# Shaping a nanobody against RelE

A phenylalanine on a strand of the bacterial addiction module toxin RelE offers a binder both an aromatic ring to lean on and a backbone to hydrogen-bond with. Beside that strand, helices present a mixture of isoleucines, lysines and other polar residues.

Target sequence: MRFEFKPSFDRSVKALHGEEKEEIKKIAIQAIDILSQDRLMHKGIGLKRLKGSFWEIRKGLKARVLFKWEGDLVEFILAGDHNDVKRYIKAI

Starting nanobody (VHH): QLQLVESGGGLVQAGGSLRLSCTASGSIDNAGWFRQGPGKEREFVAYIFDDDGFTYYADSVKGRFTISRDNAKNTLYLQMNSLKSEDTAVYYCAAEDPDSGYRLVWGKGTRVTVSS

Here is the predicted structure of the unmutated complex.
Amino acid sequence: MRFEFKPSFDRSVKALHGEEKEEIKKIAIQAIDILSQDRLMHKGIGLKRLKGSFWEIRKGLKARVLFKWEGDLVEFILAGDHNDVKRYIKAI
Amino acid sequence: QLQLVESGGGLVQAGGSLRLSCTASGSIDNAGWFRQGPGKEREFVAYIFDDDGFTYYADSVKGRFTISRDNAKNTLYLQMNSLKSEDTAVYYCAAEDPDSGYRLVWGKGTRVTVSS
């Protein structure tokens, strides 16, 4: 399993503050752990397919991580809330 | 191409300590440690973020393991205390390579065996 962190992901994480930033960082690492083990379901963490190869991983009400998953490659694209992910998906 | 080399693994008795090092051939961004025990899949251990130094640990190692880094030496560390037989694994360093689109690069691993 290969993982990439796109510049868009780094920018979106940099724009977050405090606990939201830390929570997003935890979610990204948990995604590496879960996807490396081929475990798609974990308690307290929601994994949802959005469009084509695009997926979102969620924790709680606000934290979302958007990634693209094709074959053995996972590309982290965006971190933010539901509206940030929705806006990205509409633009593609 | 970024290369990562782990060292410091070995045989240690339960309750003992080891310090792992990961030396990078160039600059690294966010980085961490993963491990693979006998007959198990690779699992997360600890991670450290470059921008603010935020650290995150797996529940199974929290309070016993400490991740740190020395950016001047391009080196990542894992201090492992109060070792248990369950910590027996090959430990892998992983780092985001800023010069290749922030791809996660893996080392070849260093073996840690904890005896009862």

All structures and outcomes here come from a structural model, so they are plausible predictions that no experiment has verified. Residues are numbered sequentially along each chain, without an antibody numbering scheme. Each candidate is made from, and compared with, the baseline, meaning the best design so far.

## Y56E

Q: What happens when the binder's Y56 becomes glutamate?

A: Y56E is predicted to diminish binding greatly. The tyrosine lies against the target's helical K26, I29 and Q30 and hydrogen-bonds to Q30. Glutamate probably cannot cover that surface, although the candidate has no reliable bound structure to confirm this.

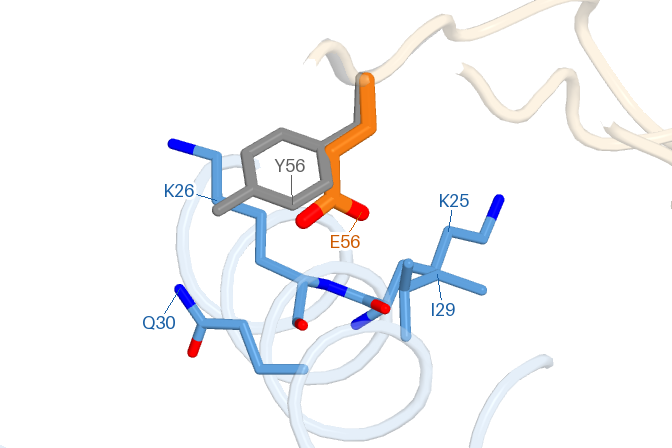
Y56E is laid onto the earlier design's pose, with the old side chain gray, the new one orange and target K25, K26, I29 and Q30 blue. The close-ups each come from a single predicted structure, whose polar contacts are dashed; some don't hold up in repeat predictions, and the text doesn't count them.

## D52E and Y102H

Q: How does the binder fare with a longer acid at 52 and histidine at 102?

A: Together they are predicted to diminish binding sharply. In the baseline, D52 forms a salt bridge with target K25, while Y102 touches target F5 and pairs with its backbone. The new contacts are too uncertain to show which replacement is responsible.

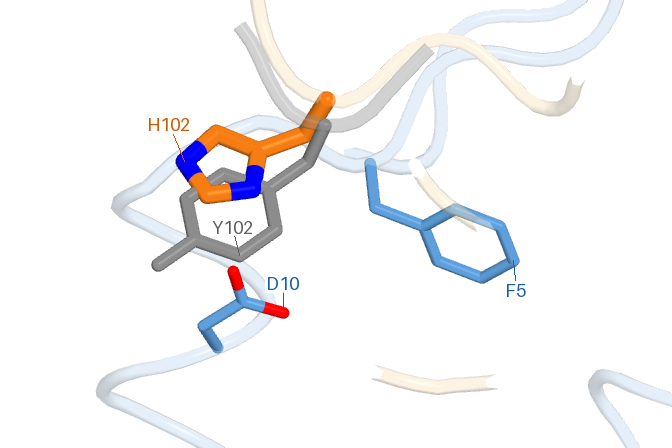
Y102H is shown with target F5 and D10.

## D52Q

Q: Can neutral glutamine stand in for the binder's D52?

A: D52Q is predicted to diminish binding by a wide margin. It removes the charge that pairs with target K25 and lengthens the side chain. Either could matter, since the candidate cannot be placed dependably on RelE.

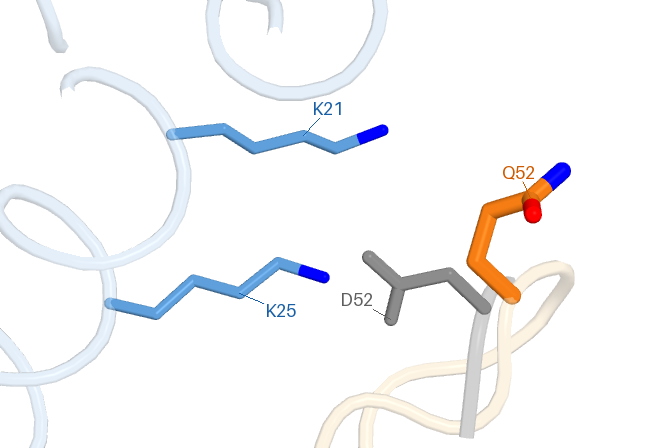
D52Q appears beside target K21 and K25.

## R103E

Q: What does reversing the charge at binder position 103 do?

A: R103E is predicted to boost binding and joins the baseline. The arginine rests against E4 on the target's strand. Glutamate keeps that contact and also reaches target R2, forming a salt bridge. This attraction apparently outweighs the cost of sitting near the negative charge of E4.

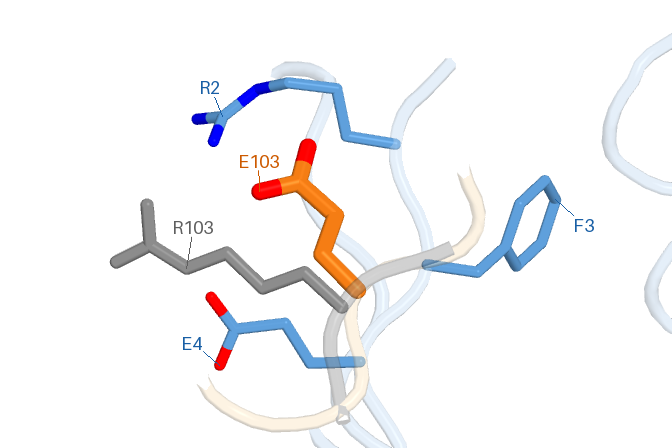
R103E is drawn with target R2, F3 and E4.

## Y102R

Q: Next door, what if the binder's Y102 becomes arginine?

A: This replacement is predicted to boost binding, and it is carried forward with R103E. Arginine preserves both the packing and the backbone hydrogen bond with target F5. Its long side chain also reaches D10 on a target helix, adding a salt bridge that likely explains the gain.

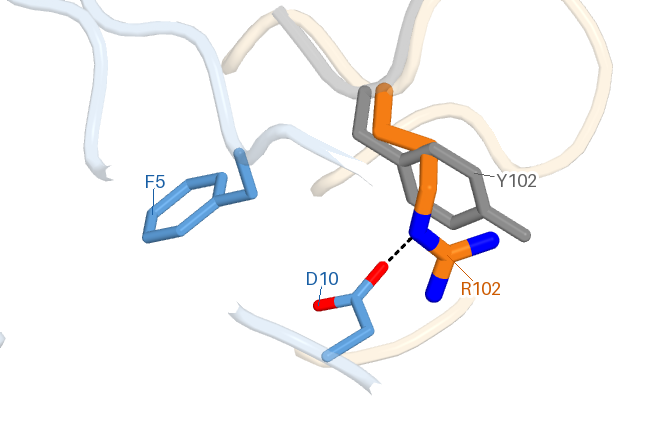
Y102R is shown near target F5 and D10.

## F54Y

Q: How does adding a hydroxyl to the binder's F54 play out?

A: F54Y is predicted to diminish binding. Phenylalanine lies across target E22, K25 and K26, whose charged tips sit on hydrocarbon stems, but tyrosine touches only E22. Binder Y56 also loses its packing against target Q30, as does binder E103 against target E4. The hydroxyl may force the ring to shift.

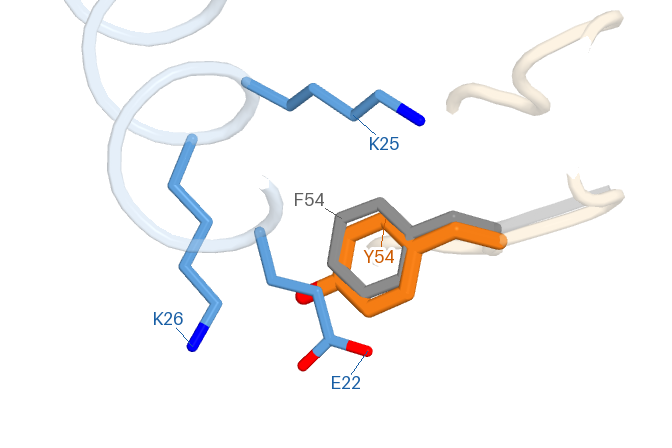
F54Y appears with target E22, K25 and K26.

## F54L and R102H

Q: What comes of giving the binder leucine at 54 and histidine at 102?

A: The pair is predicted to diminish binding severely. Leucine only grazes target E22, and histidine holds target F5 but loses the bridge to D10. Binder Y56 parts from target Q30, and binder E103 no longer bridges to target R2. New contacts, including a bridge from binder E41 to target R39, seem not to compensate.

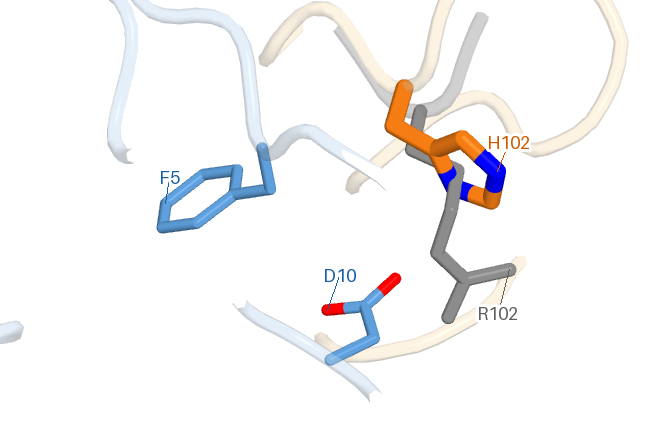
R102H is drawn beside target F5 and D10.

## Y56W

Q: Does a larger aromatic ring suit binder position 56?

A: Tryptophan is predicted to diminish binding greatly. It still contacts target K26, I29 and Q30, but the hydrogen bond to Q30 is gone. That loss may contribute, as may the difficulty of fitting a bulkier ring.

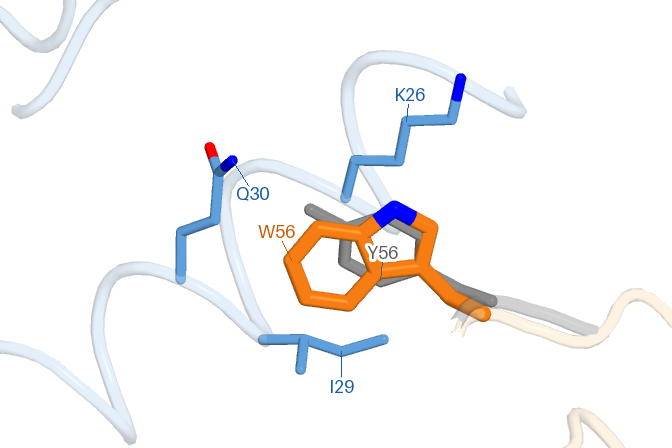
Y56W is shown against target K26, I29 and Q30.

## F49L

Q: What if the binder's F49 becomes leucine, another hydrophobic residue?

A: F49L is predicted to diminish binding steeply. The phenylalanine sits against target K25 and I29. No trustworthy arrangement emerges with leucine, which suggests that the ring's size or flatness matters beyond hydrophobicity.

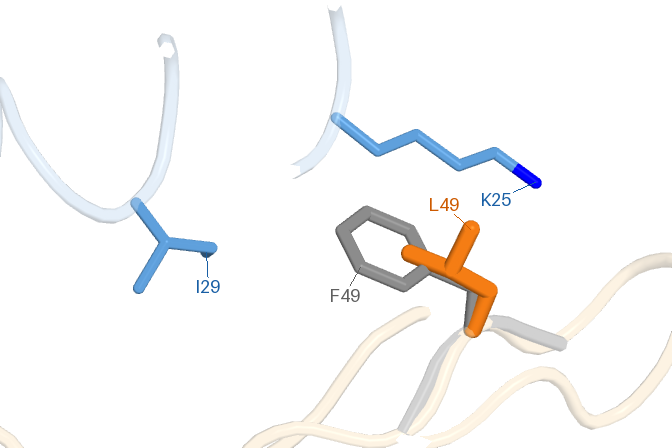
F49L is laid onto the earlier design's pose beside target K25 and I29.

## F49T

Q: How does small, polar threonine do at the same position?

A: It too is predicted to diminish binding greatly. Its placement is uncertain, but threonine has even less surface than leucine to offer target K25 and I29. Both results fit a need for the broad ring.

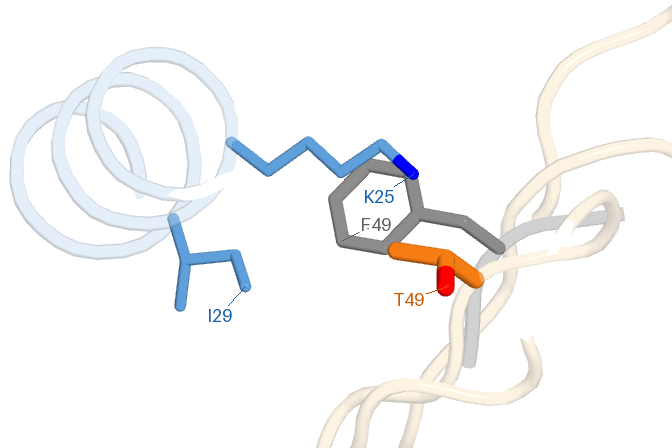
F49T appears with target K25 and I29.

## F54S

Q: What follows from shrinking the binder's F54 to serine?

A: On this baseline, F54S is predicted to diminish binding sharply. Serine trades packing across target E22, K25 and K26 for a hydrogen bond to K25. Meanwhile, binder Y56 leaves target Q30 and meets K25, so the cost may extend beyond the missing ring.

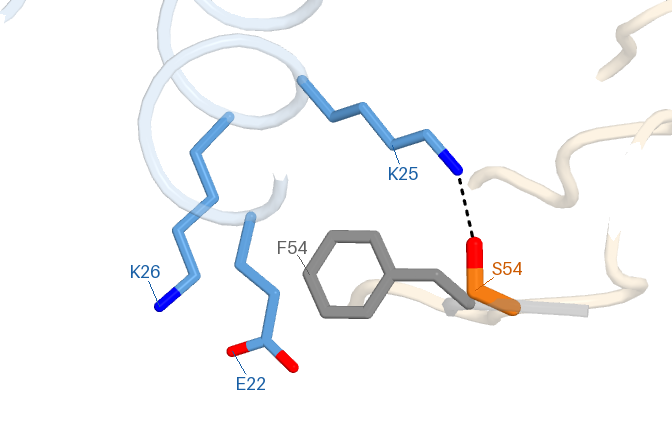
F54S is drawn with target E22, K25 and K26.

## E96V and D99L

Q: What happens when two binder acids, E96 and D99, turn hydrophobic?

A: The combination is predicted to boost binding, and both replacements enter the baseline. Valine touches target F5, as glutamate does, and may be a better partner for the nonpolar ring. Position 99 makes no lasting target contact in either form. Elsewhere, binder D51 gains contact with target K14, while binder D29 comes near the like-charged target D10. The contacts do not fully explain the gain, and neither replacement can be credited alone.

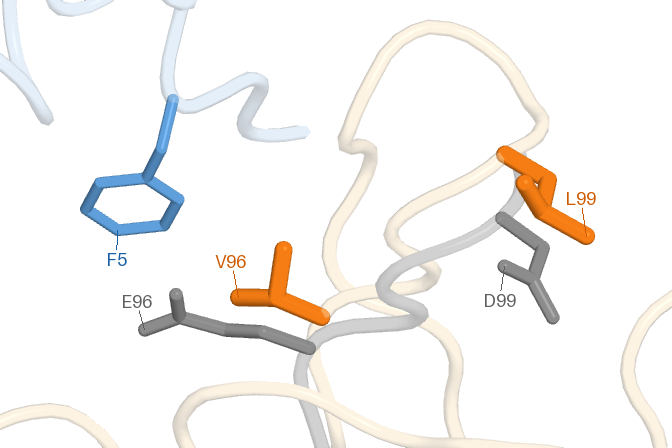
E96V and D99L are shown with target F5.

## F54S with V96 and L99 in place

Q: How does serine at binder position 54 fare on the updated baseline?

A: This time, predicted binding stays about the same, and the baseline keeps F54. Serine again hydrogen-bonds to target K25, and binder Y56 again loses its bond to target Q30. Now, however, Y56 touches and hydrogen-bonds to target E22, and binder F34 meets target D33. These gains may offset the losses, illustrating how a replacement's effect can depend on the surrounding sequence.

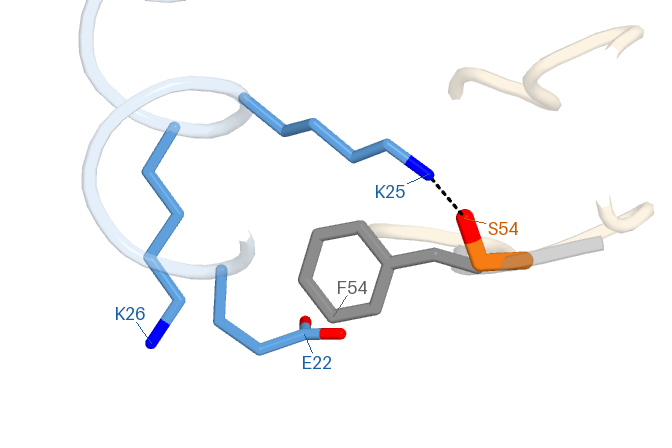
F54S appears beside target E22, K25 and K26.

## D51Q

Q: What is the effect of swapping the binder's D51 for glutamine?

A: The swap is predicted to diminish binding. Aspartate forms salt bridges with target K21 and K25 and touches K14. Glutamine retains only the K14 contact, pointing to the value of a negative charge among these lysines.

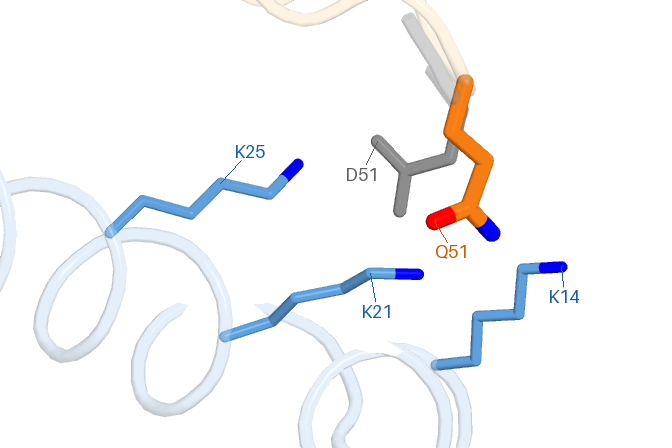
D51Q is shown with target K14, K21 and K25.

## R102I

Q: Can isoleucine take over from the binder's R102?

A: R102I is predicted to diminish binding greatly. Isoleucine keeps the backbone pairing with target F5 and nestles against E4, F5 and K6. It gives up arginine's bridge to target D10, its contact with P7 and an additional hydrogen bond to the F5 backbone. Packing along the strand seems a poor substitute.

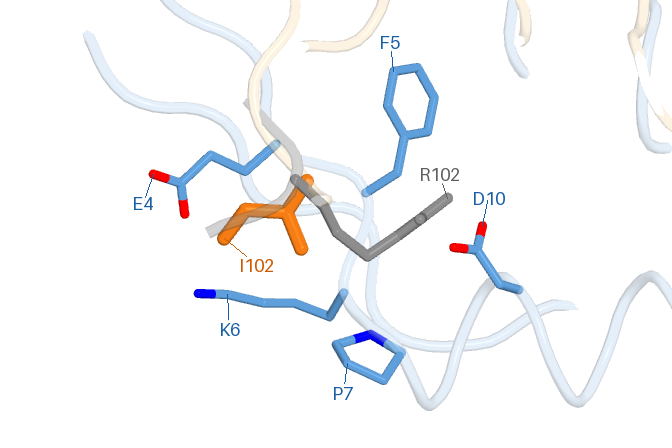
R102I is drawn with target E4, F5, K6, P7 and D10.

## D52E

Q: What does lengthening the binder's D52 to glutamate do by itself?

A: Even this conservative replacement is predicted to diminish binding severely. Glutamate keeps the bridge to target K25 and adds one to K21, while binder D51 loses touch with target K14. These contacts do not explain so large a drop, though the position may simply need a short side chain.

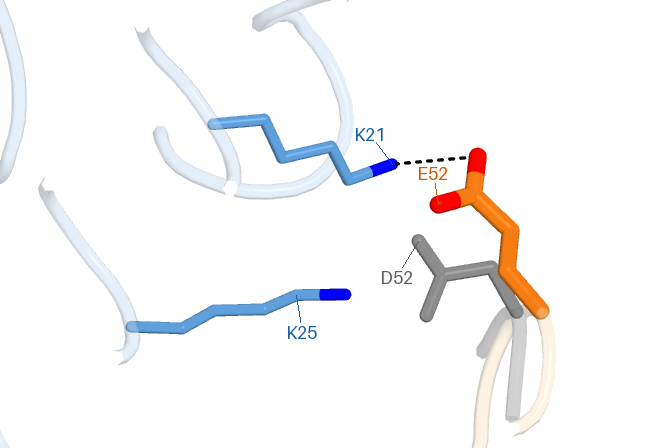
D52E appears near target K21 and K25.

## D52E and F54R

Q: What if D52E comes with arginine at binder position 54?

A: This candidate is predicted to diminish binding greatly. E52 bridges to target K21 in place of K25, and R54 exchanges the ring's packing for a bridge to target E22. Binder Y56 gains packing but loses its hydrogen bond to target Q30. Since D52E alone is already very costly, arginine's share is unclear.

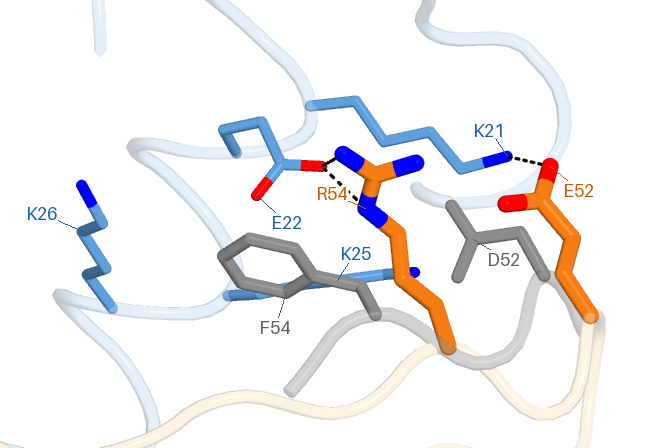
F54R and D52E are shown with target K21, E22, K25 and K26.

## F54D and Y56L

Q: How does the binder respond to aspartate at 54 and leucine at 56?

A: These replacements are predicted to diminish binding, so the baseline stands. D54 bridges to target K25 while binder D51 loses its own bridge there, perhaps through competition. L56 touches target K25 and K26 but misses I29 and Q30, and binder F49 also leaves I29. New contacts from binder R42 to target S36 and binder W106 to target I32 appear insufficient.

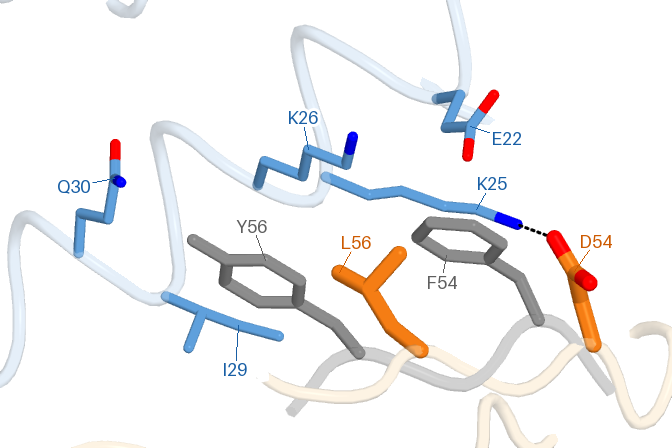
Y56L and F54D are drawn with target E22, K25, K26, I29 and Q30.

## The final design: E96V, D99L, Y102R and R103E

The best design overall carries these four replacements. Together they are predicted to boost binding greatly over the starting nanobody, and the interface is modelled with confidence.

Final sequence: QLQLVESGGGLVQAGGSLRLSCTASGSIDNAGWFRQGPGKEREFVAYIFDDDGFTYYADSVKGRFTISRDNAKNTLYLQMNSLKSEDTAVYYCAAVDPLSGRELVWGKGTRVTVSS

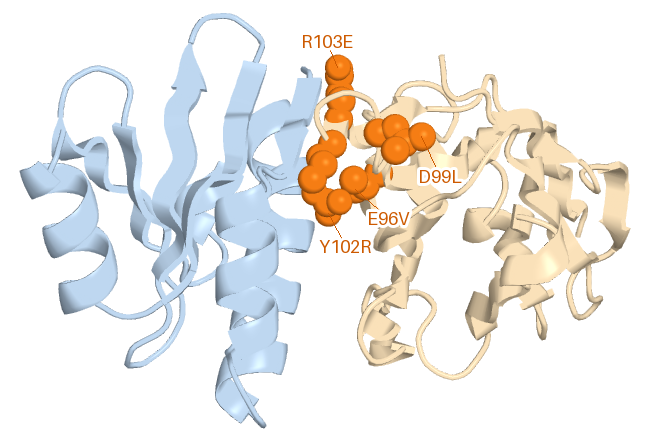
The whole final complex is shown with the target pale blue, the binder pale orange and the side chains that differ from the start as orange spheres.

## What RelE wants from a binder

Along the target's strand, the predictions favor backbone pairing supported by complementary charges. Binder positions 102 and 104 hydrogen-bond to the backbone of target F5 and F3. Arginine at 102 reaches target D10, and glutamate at 103 pairs with target R2. Hydrophobic V96 and L99 in the binder are favored as a pair.

On the helical surface, the predictions favor short acids at binder positions 51 and 52, facing the patch formed by target K21 and K25. They also favor binder F49 against target K25 and I29, and binder Y56 with its hydrogen bond to target Q30. Nothing tried at binder position 54 improves on phenylalanine, although serine roughly matches it once V96 and L99 are present.

The binder changes to avoid, by these predictions, are shrinking F49, neutralizing D51, lengthening D52, exchanging Y56 for an acid or a larger ring, and giving up arginine at 102. An added salt bridge is no assurance of better predicted binding, especially when existing contacts are lost along the way.